Student: The target is an RNA-binding S4 domain-containing protein from Bacteria, perhaps one domain of it: MQFKLDGEEFITLQSLLKVAGLSDTGGGAKVAITGGEVKVDGEVELRRGKKIRAGQKVSFAGEEIEVLA
The starting binder, our first baseline, is a 123-residue nanobody, numbered straight along its chain: QVQLQESGGGLVQAGGSLRLSCTASGRTDSIDIMGWFRQAPGKEREFVATVFTFDGDTDYADSVKGRFTISRDNAKNTVYLQMNSLKPEDTAVYYCAAGEYYGGRRASRFQYWGQGTQVTVSS

Computed backbone of the complex, before any changes:
């Protein structure tokens, strides 16, 4: 699936999971990230506030989000 | 649902200071970002400042950098806007805003809004 930044510089990792519908609530996104279940460009990311920019890919629970400009 | 309540607006002379407060209630654990917008008569609502709830990182419009400071009290679910060195150009209704996610600086990207508090800066 894809997320378009639409002129913004970044989206935070926690926000991306919430807006993509991969987490039921902010609490679910927090647990997934801090629990090591989320990868950014193939590497585990533990920071909820990690800035995700155009060209990056986020994976969680068998889903992948490509972030576009 | 999230409800936002502003306070602290008023009339102040140029060069003066005001401190705005905004308290969030309801499902506040779902809020990633809180901040302030302002709207002068005949203008669109414009971005002023934001703070992320999970790490405290801040962002400011260029027109207020160095004069305004946003801060958050996590225990009270309250954000503050300390406004120093006020100018007549800062006269506006100031709105507290909150978002469940960060989608940018545009007002349309924020889901919850307060009723607004008037700030008037006289010359």
């Amino acid at each position: 699936m894809q997320f378009k930044l639409d002129g913004e510089e970044f989206i935070t990792l926690q926000s991306l999971l919430k807006v993509a519908g991969l987490s039921d609530t902010g609490g679910g996104a927090k647990v997934a990230i801090t629990g090591g279940e989320v990868k950014v460009d193939g590497e585990v990311e533990l920071r909820r506030g990690k800035k995700i920019r155009a060209g990056q890919k986020v994976s969680f629970a068998g889903e992948e989000i490509e972030v576009l400009a | 649902q999230v409800q936002l309540q502003e306070s602290g607006g008023g009339l102040v002379q140029a060069g003066g200071s005001l401190r705005l407060s905004c308290t969030a209630s309801g499902r506040t654990d779902s809020i990633d970002i809180m901040g302030w917008f302002r709207q002068a008569p005949g203008k669109e609502r414009e971005f002023v400042a934001t703070v992320f709830t999970f790490d405290g990182d801040t962002d400011y419009a260029d027109s207020v950098k160095g004069r305004f400071t946003i801060s958050r009290d996590n225990a009270k679910n309250t954000v503050y806007l300390q406004m120093n060195s006020l100018k007549p150009e800062d006269t506006a209704v100031y709105y507290c805003a909150a978002g469940e996610y960060y989608g940018g600086r545009r007002a349309s990207r924020f889901q919850y809004w307060g009723q607004g508090t008037q700030v008037t800066v006289s010359s």
Where do they meet?

Tutor: The modelled site runs from target strand residues F3 and K4 through the loop L5-T12 to the helix residues Q14, S15, K18 and V19, with R48, G49 and K51 alongside. It mixes acidic (D6, E8), basic (K18, R48, K51) and greasy (F3, L5, F10, I11, V19) patches. On the binder, CDR1 offers D32, which pairs its charge with target K18 and hydrogen-bonds to Q14 and S15. CDR2 lays F52 and F54 on T12, while D57 pairs with K51. In CDR3, Y101 rests on S15 and V19, Y102 on F10, and R106 and R109 face the acidic loop. Everything said here about structure or binding is computed; nothing has been measured.

Student: Take the mutant F54->Y with Y101->D, one mutation in CDR2 and one in CDR3. How does it fare?

Tutor: The pair is predicted to be harmful, so the baseline stays. F54 lies on the target's T12, R48 and G49, and Y101 on S15 and V19. The model can't place the mutant reliably, so its new contacts are unknown. Perhaps the small, charged aspartate covers less of V19 than tyrosine did, but the two mutations aren't separated.

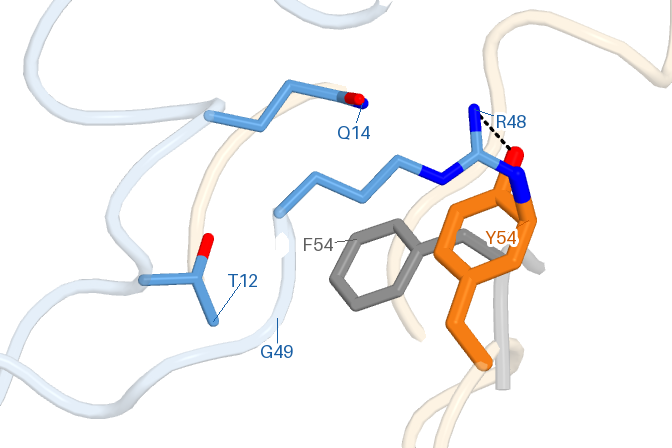
Close-up of F54->Y near target T12, Q14, R48 and G49, with the old side chain gray, the new one orange and the target's residues blue. Here and below, any dashes link polar atoms that lie close in one sampled model; the description keeps to bonds found in a majority of the models.

Student: What about I33->V, Y101->D and R106->K together?

Tutor: This trio is predicted to be harmful too, and the baseline is unchanged. I33, in CDR1, has no steady contact with the target. R106 bonds to the backbone of target D6 and pairs with D6 and E8; lysine keeps the positive charge. Y101 again gives up its aromatic ring, a possible cause, though no trustworthy pose exists to test that.

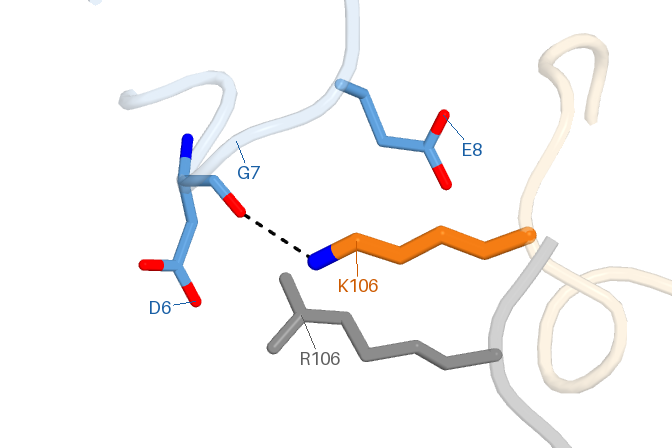
Close-up of R106->K beside target D6, G7 and E8.

Student: And the CDR3 mutant Y101->E, R105->K, R106->G?

Tutor: Harmful, by prediction, and not carried forward. R105 only grazes target E8, and lysine preserves its charge. Glycine at 106 has no side chain with which to reach D6 or E8, and glutamate replaces the ring that covered S15 and V19. Either loss might matter, but the mutant's placement is too uncertain to say.

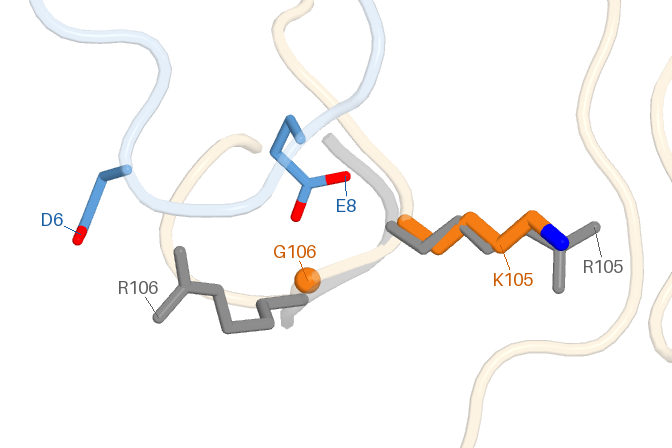
Close-up of R106->G and R105->K near target D6 and E8, with the mutant laid onto the earlier design's pose.

Student: Next, S30->D in CDR1 with G103->Q in CDR3?

Tutor: That mutant is predicted to be harmless: it ranks level with the baseline, which is kept. Residue 30 holds target K18 through its backbone, and that bond survives the change of side chain. Q103 now lies against I11, where G103 made only slight contact with E8, and Y101 also touches K18. The added contacts are probably too modest to shift the ranking.

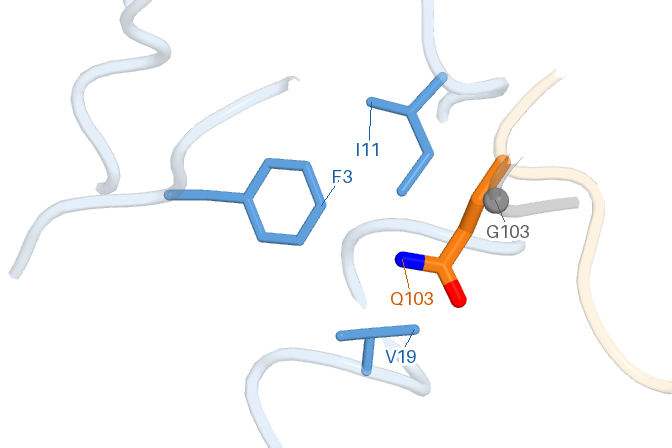
Close-up of G103->Q near target F3, I11 and V19.

Student: How about S30->W, D55->E and Y102->P?

Tutor: Here the prediction is harmful, and the baseline holds. S30 and Y102 bond through their backbones to target K18 and S15, and Y102 also covers F10. D55 merely brushes G49. Proline lacks the aromatic ring and restricts the backbone, which may upset CDR3, but tryptophan at 30 is a suspect as well, and the model offers no dependable pose.

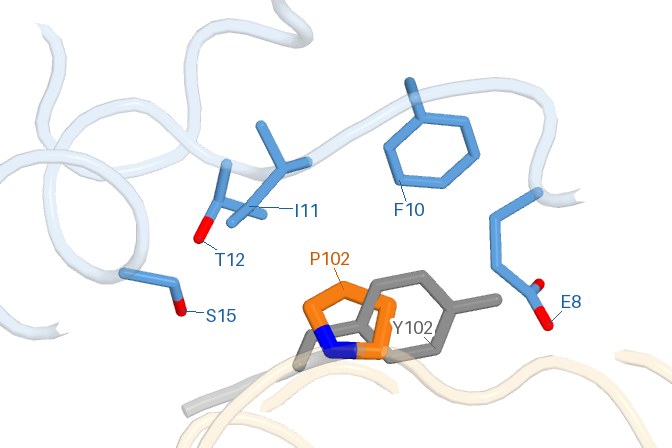
Close-up of Y102->P near target E8, F10, I11, T12 and S15.

Student: D32->T, F54->H and G104->S?

Tutor: Predicted harmful; we keep the baseline. D32 pairs with the target's K18 and bonds to Q14 and S15. Threonine is polar but uncharged, so it can't replace that pairing, a plausible part of the loss. F54 leaves its place on T12, R48 and G49, while G104 had little contact with E8. The new arrangement is unresolved.

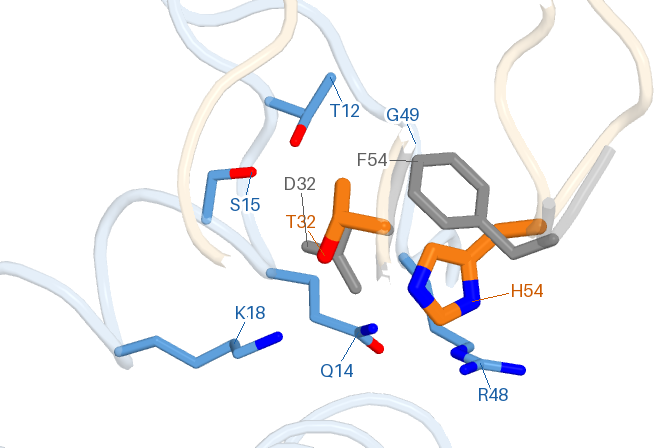
Close-up of F54->H and D32->T near target T12, Q14, S15, K18, R48 and G49, with the mutant laid onto the earlier design's pose.

Student: Now four at once: D32->Q, F52->E, D57->V and Y102->H.

Tutor: The mutant is expected to be harmful, leaving the baseline in place. Glutamine and valine remove the negative charges that face target K18 and K51. F52 gives up a greasy ring on T12 for an acid, and Y102 swaps its larger ring on F10 for histidine. Lost charge pairing is a reasonable suspicion, but four changes without a firm pose can't be ranked by blame.

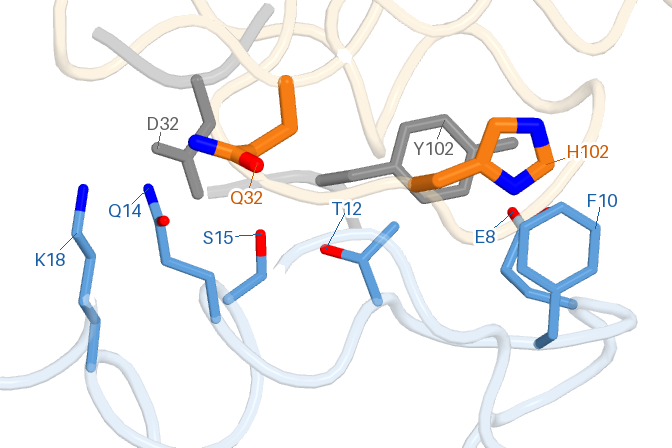
Close-up of Y102->H and D32->Q near target E8, F10, T12, Q14, S15 and K18.

Student: And D32->S, F54->L, Y102->N, G103->L?

Tutor: Harmful again in the predictions, so nothing is carried forward. Serine can't supply D32's charge to K18 on the target. Leucine at 54 is greasy but not aromatic, and asparagine at 102 is a small polar stand-in for the ring on F10. L103 brings bulk where glycine had only slight contact with E8. Losing the charge and both rings may outweigh that, though the pose is unclear.

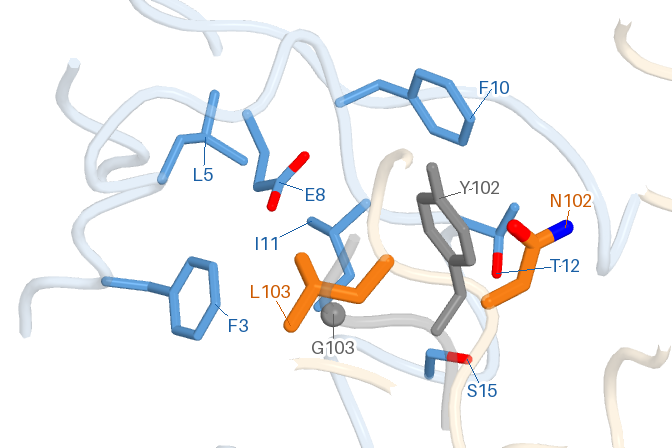
Close-up of Y102->N and G103->L near target F3, L5, E8, F10, I11, T12 and S15.

Student: What if both CDR3 arginines change, R106->Y and R109->K?

Tutor: It is predicted to be harmless, no better and no worse, so the baseline remains. R106 loses its pairing with target D6 and E8, but Y106 lies against E8 instead. K109 barely reaches E8 and no longer pairs with D6. The contacts alone don't explain why so much lost pairing costs nothing; the tyrosine's new contact may compensate.

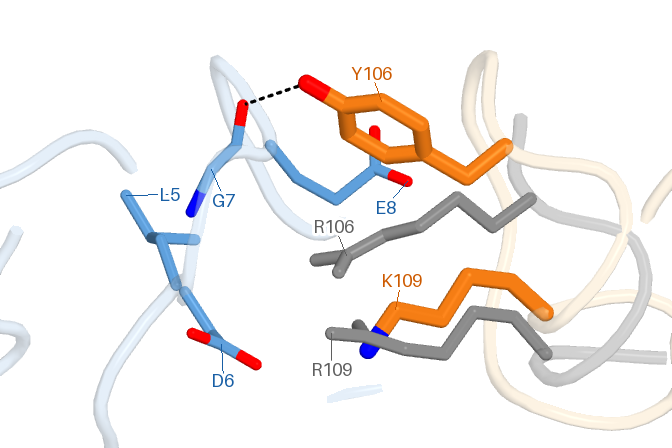
Close-up of R106->Y and R109->K near target L5, D6, G7 and E8.

Student: Then D32->Q, F52->K, R105->H and R106->Y?

Tutor: This one is predicted to be harmful, and the baseline stands. R106->Y was tolerated alongside R109->K, so suspicion shifts to its partners. Glutamine drops the charge facing the target's K18, and lysine replaces a greasy ring on T12 with a positive charge near R48 and K51. R105 had little contact to lose. No reliable pose separates them.

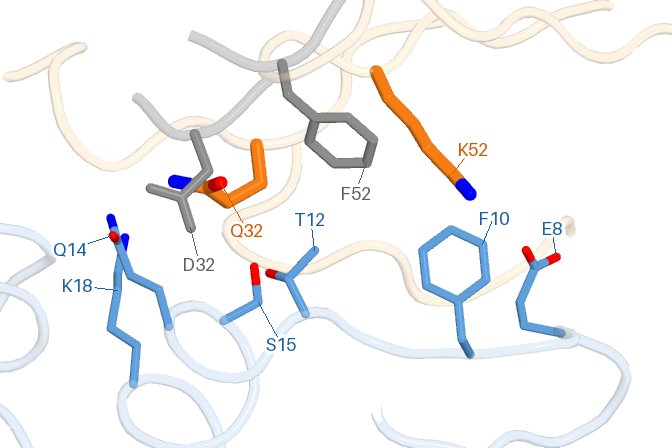
Close-up of D32->Q and F52->K near target E8, F10, T12, Q14, S15 and K18.

Student: Just two this time: D32->Y and R106->F.

Tutor: The pair is harmful according to the predictions, and is dropped. Tyrosine adds a ring but removes the negative charge that pairs with target K18. Phenylalanine likewise can't pair with D6 or E8. The missing charge at 32 is the likelier cause, given that an aromatic at 106 has been tolerated, but the mutant's pose is not dependable.

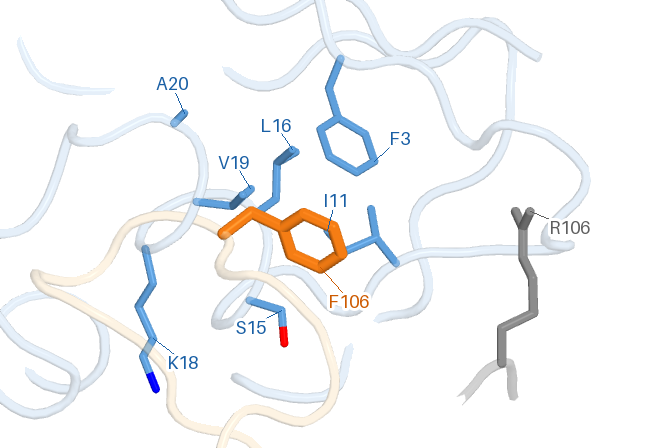
Close-up of R106->F near target F3, I11, S15, L16, K18, V19 and A20, with the mutant laid onto the earlier design's pose.

Student: F52->L, D57->H and R106->L?

Tutor: Predicted harmful, with no change of baseline. Leucine keeps position 52 greasy but loses the ring on the target's T12. Histidine can't replace D57's negative charge opposite K51, and L106 can't pair with D6 or E8. Weaker charge matching is a fair guess at the cause, but the model doesn't settle on a placement.

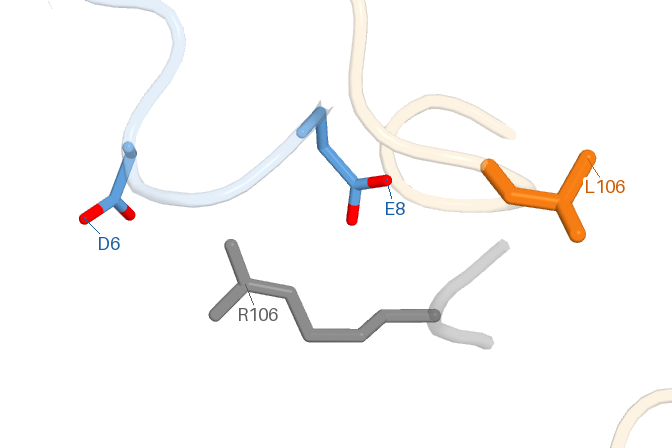
Close-up of R106->L near target D6 and E8, with the mutant laid onto the earlier design's pose.

Student: Another CDR3 trio: E100->L, Y101->D, G103->W.

Tutor: It is predicted to be helpful, and all three mutations enter the new baseline. Residue 100 still bonds to target K18 through its backbone. D101 leaves V19 but pairs with K18 and stays on S15. W103 covers F3, L5, E8 and I11, and its side chain bonds to L5's backbone. Its large aromatic surface probably suits this greasy patch, though the trio shares the credit. Elsewhere, F52 moves from T12 to R48 and G49, F54 leaves G49, and Y102 gains a backbone bond to T12.

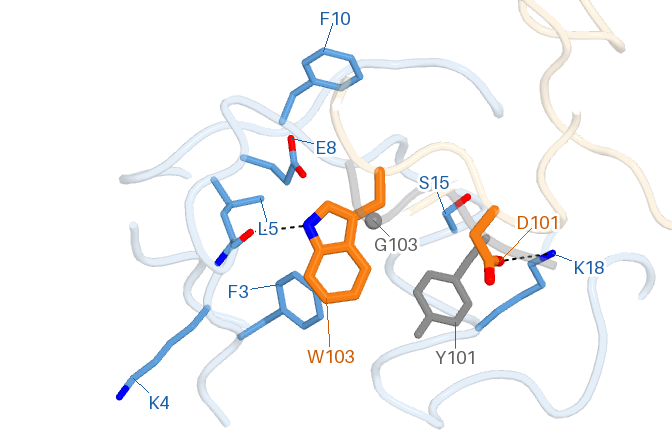
Close-up of G103->W and Y101->D near target F3, K4, L5, E8, F10, S15 and K18.

Student: On that baseline, Y102->L with G104->T?

Tutor: Very harmful, the model predicts, so the baseline is untouched. Y102 now covers the target's F10, T12 and K51, with backbone bonds to T12 and S15; G104 joins F10 backbone to backbone. Leucine has no aromatic ring, and threonine adds bulk where glycine had none. Either could disturb this stretch, but the mutant has no trustworthy pose.

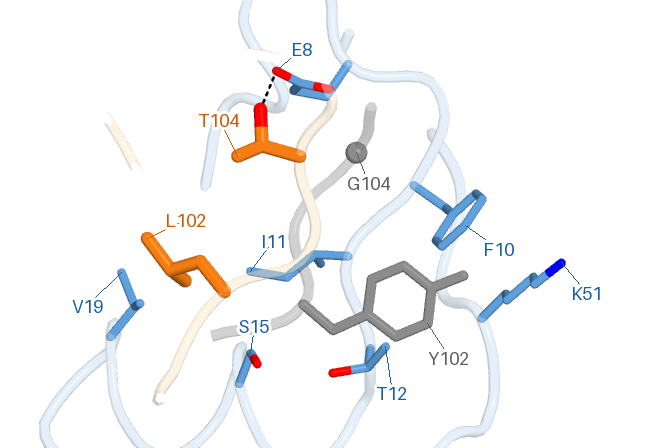
Close-up of Y102->L and G104->T near target E8, F10, I11, T12, S15, V19 and K51.

Student: F54->M, D101->W, Y102->F and W103->Y?

Tutor: The mutant is predicted to be very harmful and is set aside. D101's pairing with target K18 can't survive a change to tryptophan, which is uncharged. Y103 is aromatic but smaller than the tryptophan on F3, L5, E8 and I11. F102 keeps a ring without the hydroxyl, and M54 loses the ring on R48. The lost charge may contribute, but the placement is uncertain and the four are inseparable.

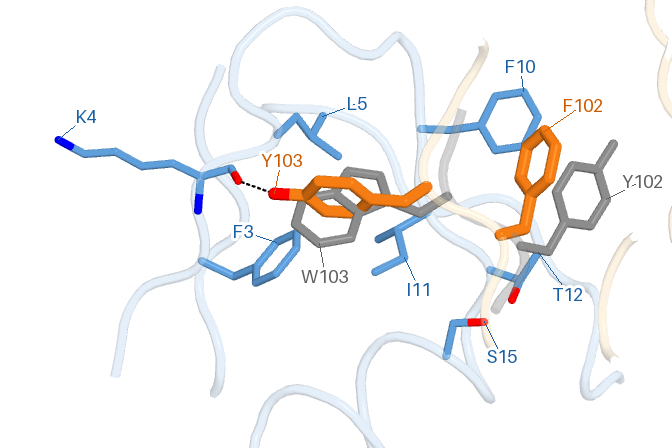
Close-up of W103->Y and Y102->F near target F3, K4, L5, F10, I11, T12 and S15.

Student: Both in CDR2: F52->H and F54->Y.

Tutor: Together they are predicted to be very helpful, and both join the baseline. Y54 covers target R48 and G49, where F54 reached only R48; H52 keeps G49 but leaves R48. Binder D59 now pairs with K51, and R105 lies on F10, while Y102 gives up K51 and one of its bonds to T12. The polar, aromatic tyrosine may suit this edge better, but the pair isn't split.

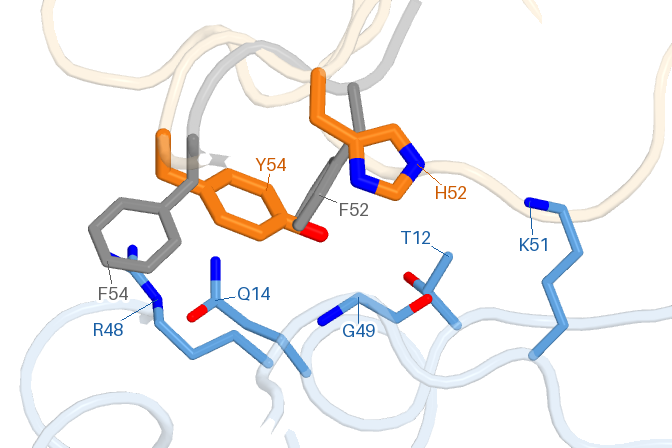
Close-up of F54->Y and F52->H near target T12, Q14, R48, G49 and K51.

Student: D32->N, D59->E, Y102->W and R109->K?

Tutor: Very harmful in the predictions; the baseline is retained. Asparagine resembles aspartate in size but lacks the charge that pairs with target K18. Glutamate and lysine preserve the charges at 59, facing K51, and 109, facing D6 and E8, but change their length. W102 is a bulkier ring over F10 and T12. Losing D32's charge is one plausible cause, with no firm pose to confirm it.

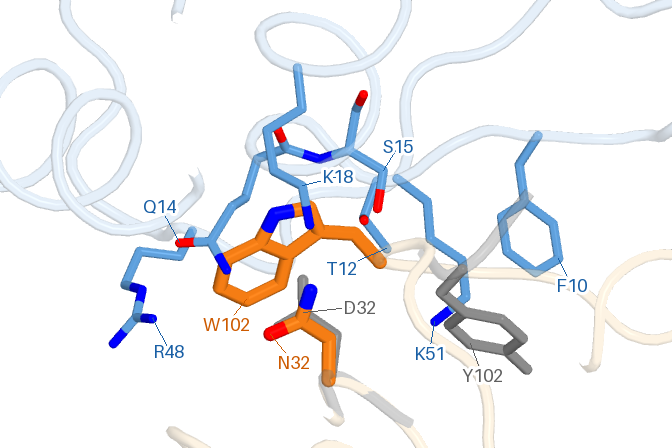
Close-up of Y102->W and D32->N near target F10, T12, Q14, S15, K18, R48 and K51, with the mutant laid onto the earlier design's pose.

Student: What do I31->T, I33->V, H52->L and R106->K do?

Tutor: As a set they are predicted to be helpful, and all four are carried forward. Residues 31 and 33 have no steady target contact before or after. L52 barely meets target G49, and K106 stays on E8 but loses the charge pairing and G7. Meanwhile, D32 regains a bond to S15, and Y54 bonds to R48's backbone. These small gains may help, but the contacts don't fully explain the result.

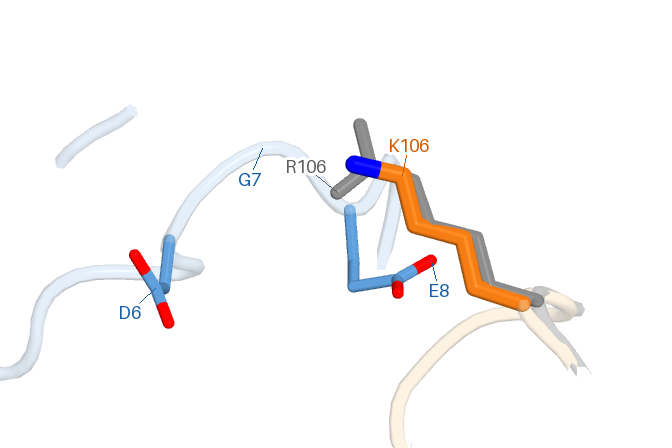
Close-up of R106->K near target D6, G7 and E8.

Student: And Y54->L, D101->I, Y102->N?

Tutor: This trio is predicted to be very harmful, so the baseline stands. This time the pose is readable. L54 keeps R48 on the target but loses G49 and both backbone bonds. I101 still covers S15 and V19 but can't pair with K18. N102 keeps its backbone bonds and T12 but leaves F10, and W103 slips off V19. Together, the lost charge, polarity and aromatic surface plausibly explain the drop.

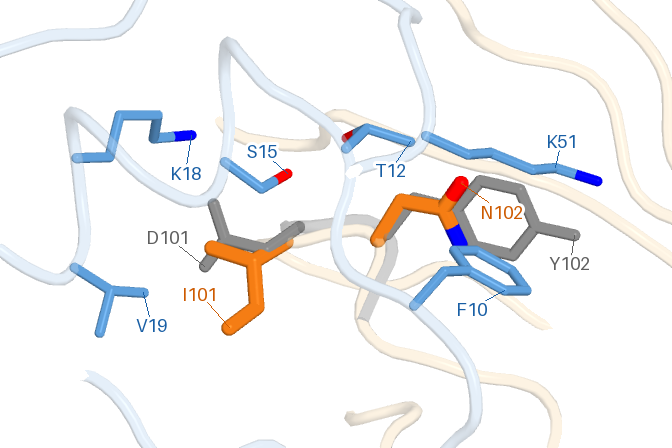
Close-up of Y102->N and D101->I near target F10, T12, S15, K18, V19 and K51.

Student: So which design is the overall best?

Tutor: The mutant that added I31->T, I33->V, H52->L and R106->K, predicted to be far better than the start: QVQLQESGGGLVQAGGSLRLSCTASGRTDSTDVMGWFRQAPGKEREFVATVLTYDGDTDYADSVKGRFTISRDNAKNTVYLQMNSLKPEDTAVYYCAAGLDYWGRKASRFQYWGQGTQVTVSS

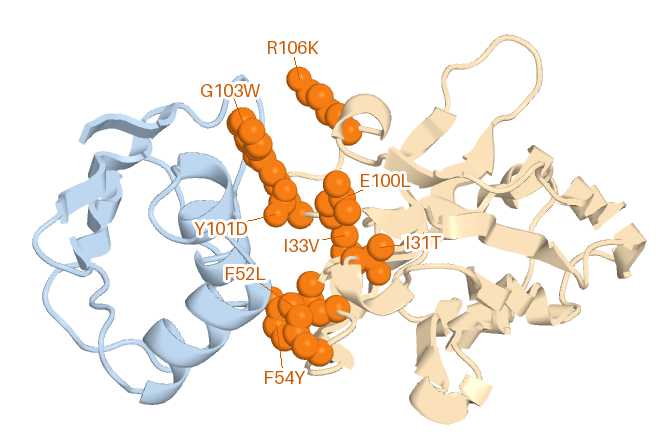
The whole final complex, with the target pale blue, the binder pale orange and the side chains that differ from the start shown as orange spheres.

Student: What does this target want from a binder, then?

Tutor: The predictions favor matching charge around a greasy, aromatic center. Keep a negative charge at 32 for the target's K18: every replacement tried there came in a harmful mutant, though always with partners. Aspartate at 101 also pairs with K18, but it accompanied harmful changes before it appeared beside W103, so its value seems to depend on context. D59 suits K51.

At 102, keep tyrosine on F10 and T12; no substitute fared well, though none was tried alone. At 103, favor tryptophan for F3, L5, I11 and V19. Glycine at 104 is the safer choice, since both serine and threonine came in harmful sets. Tyrosine at 54 suits R48 and G49 in the final setting, offering both a ring and polarity.

Facing D6 and E8, R109 is a sensible positive charge, while 106 is more forgiving: lysine and tyrosine each appear in both tolerated and harmful mutants. At 52, avoid charged side chains; leucine works in the final design. Positions 30 and 100 touch K18 through their backbones, so their side chains may matter less, although tryptophan at 30 came in a harmful set.

Above all, don't condemn a mutation for the company it keeps. F54->Y, Y101->D, I33->V and R106->K all appeared in harmful mutants, yet all are in the best predicted design.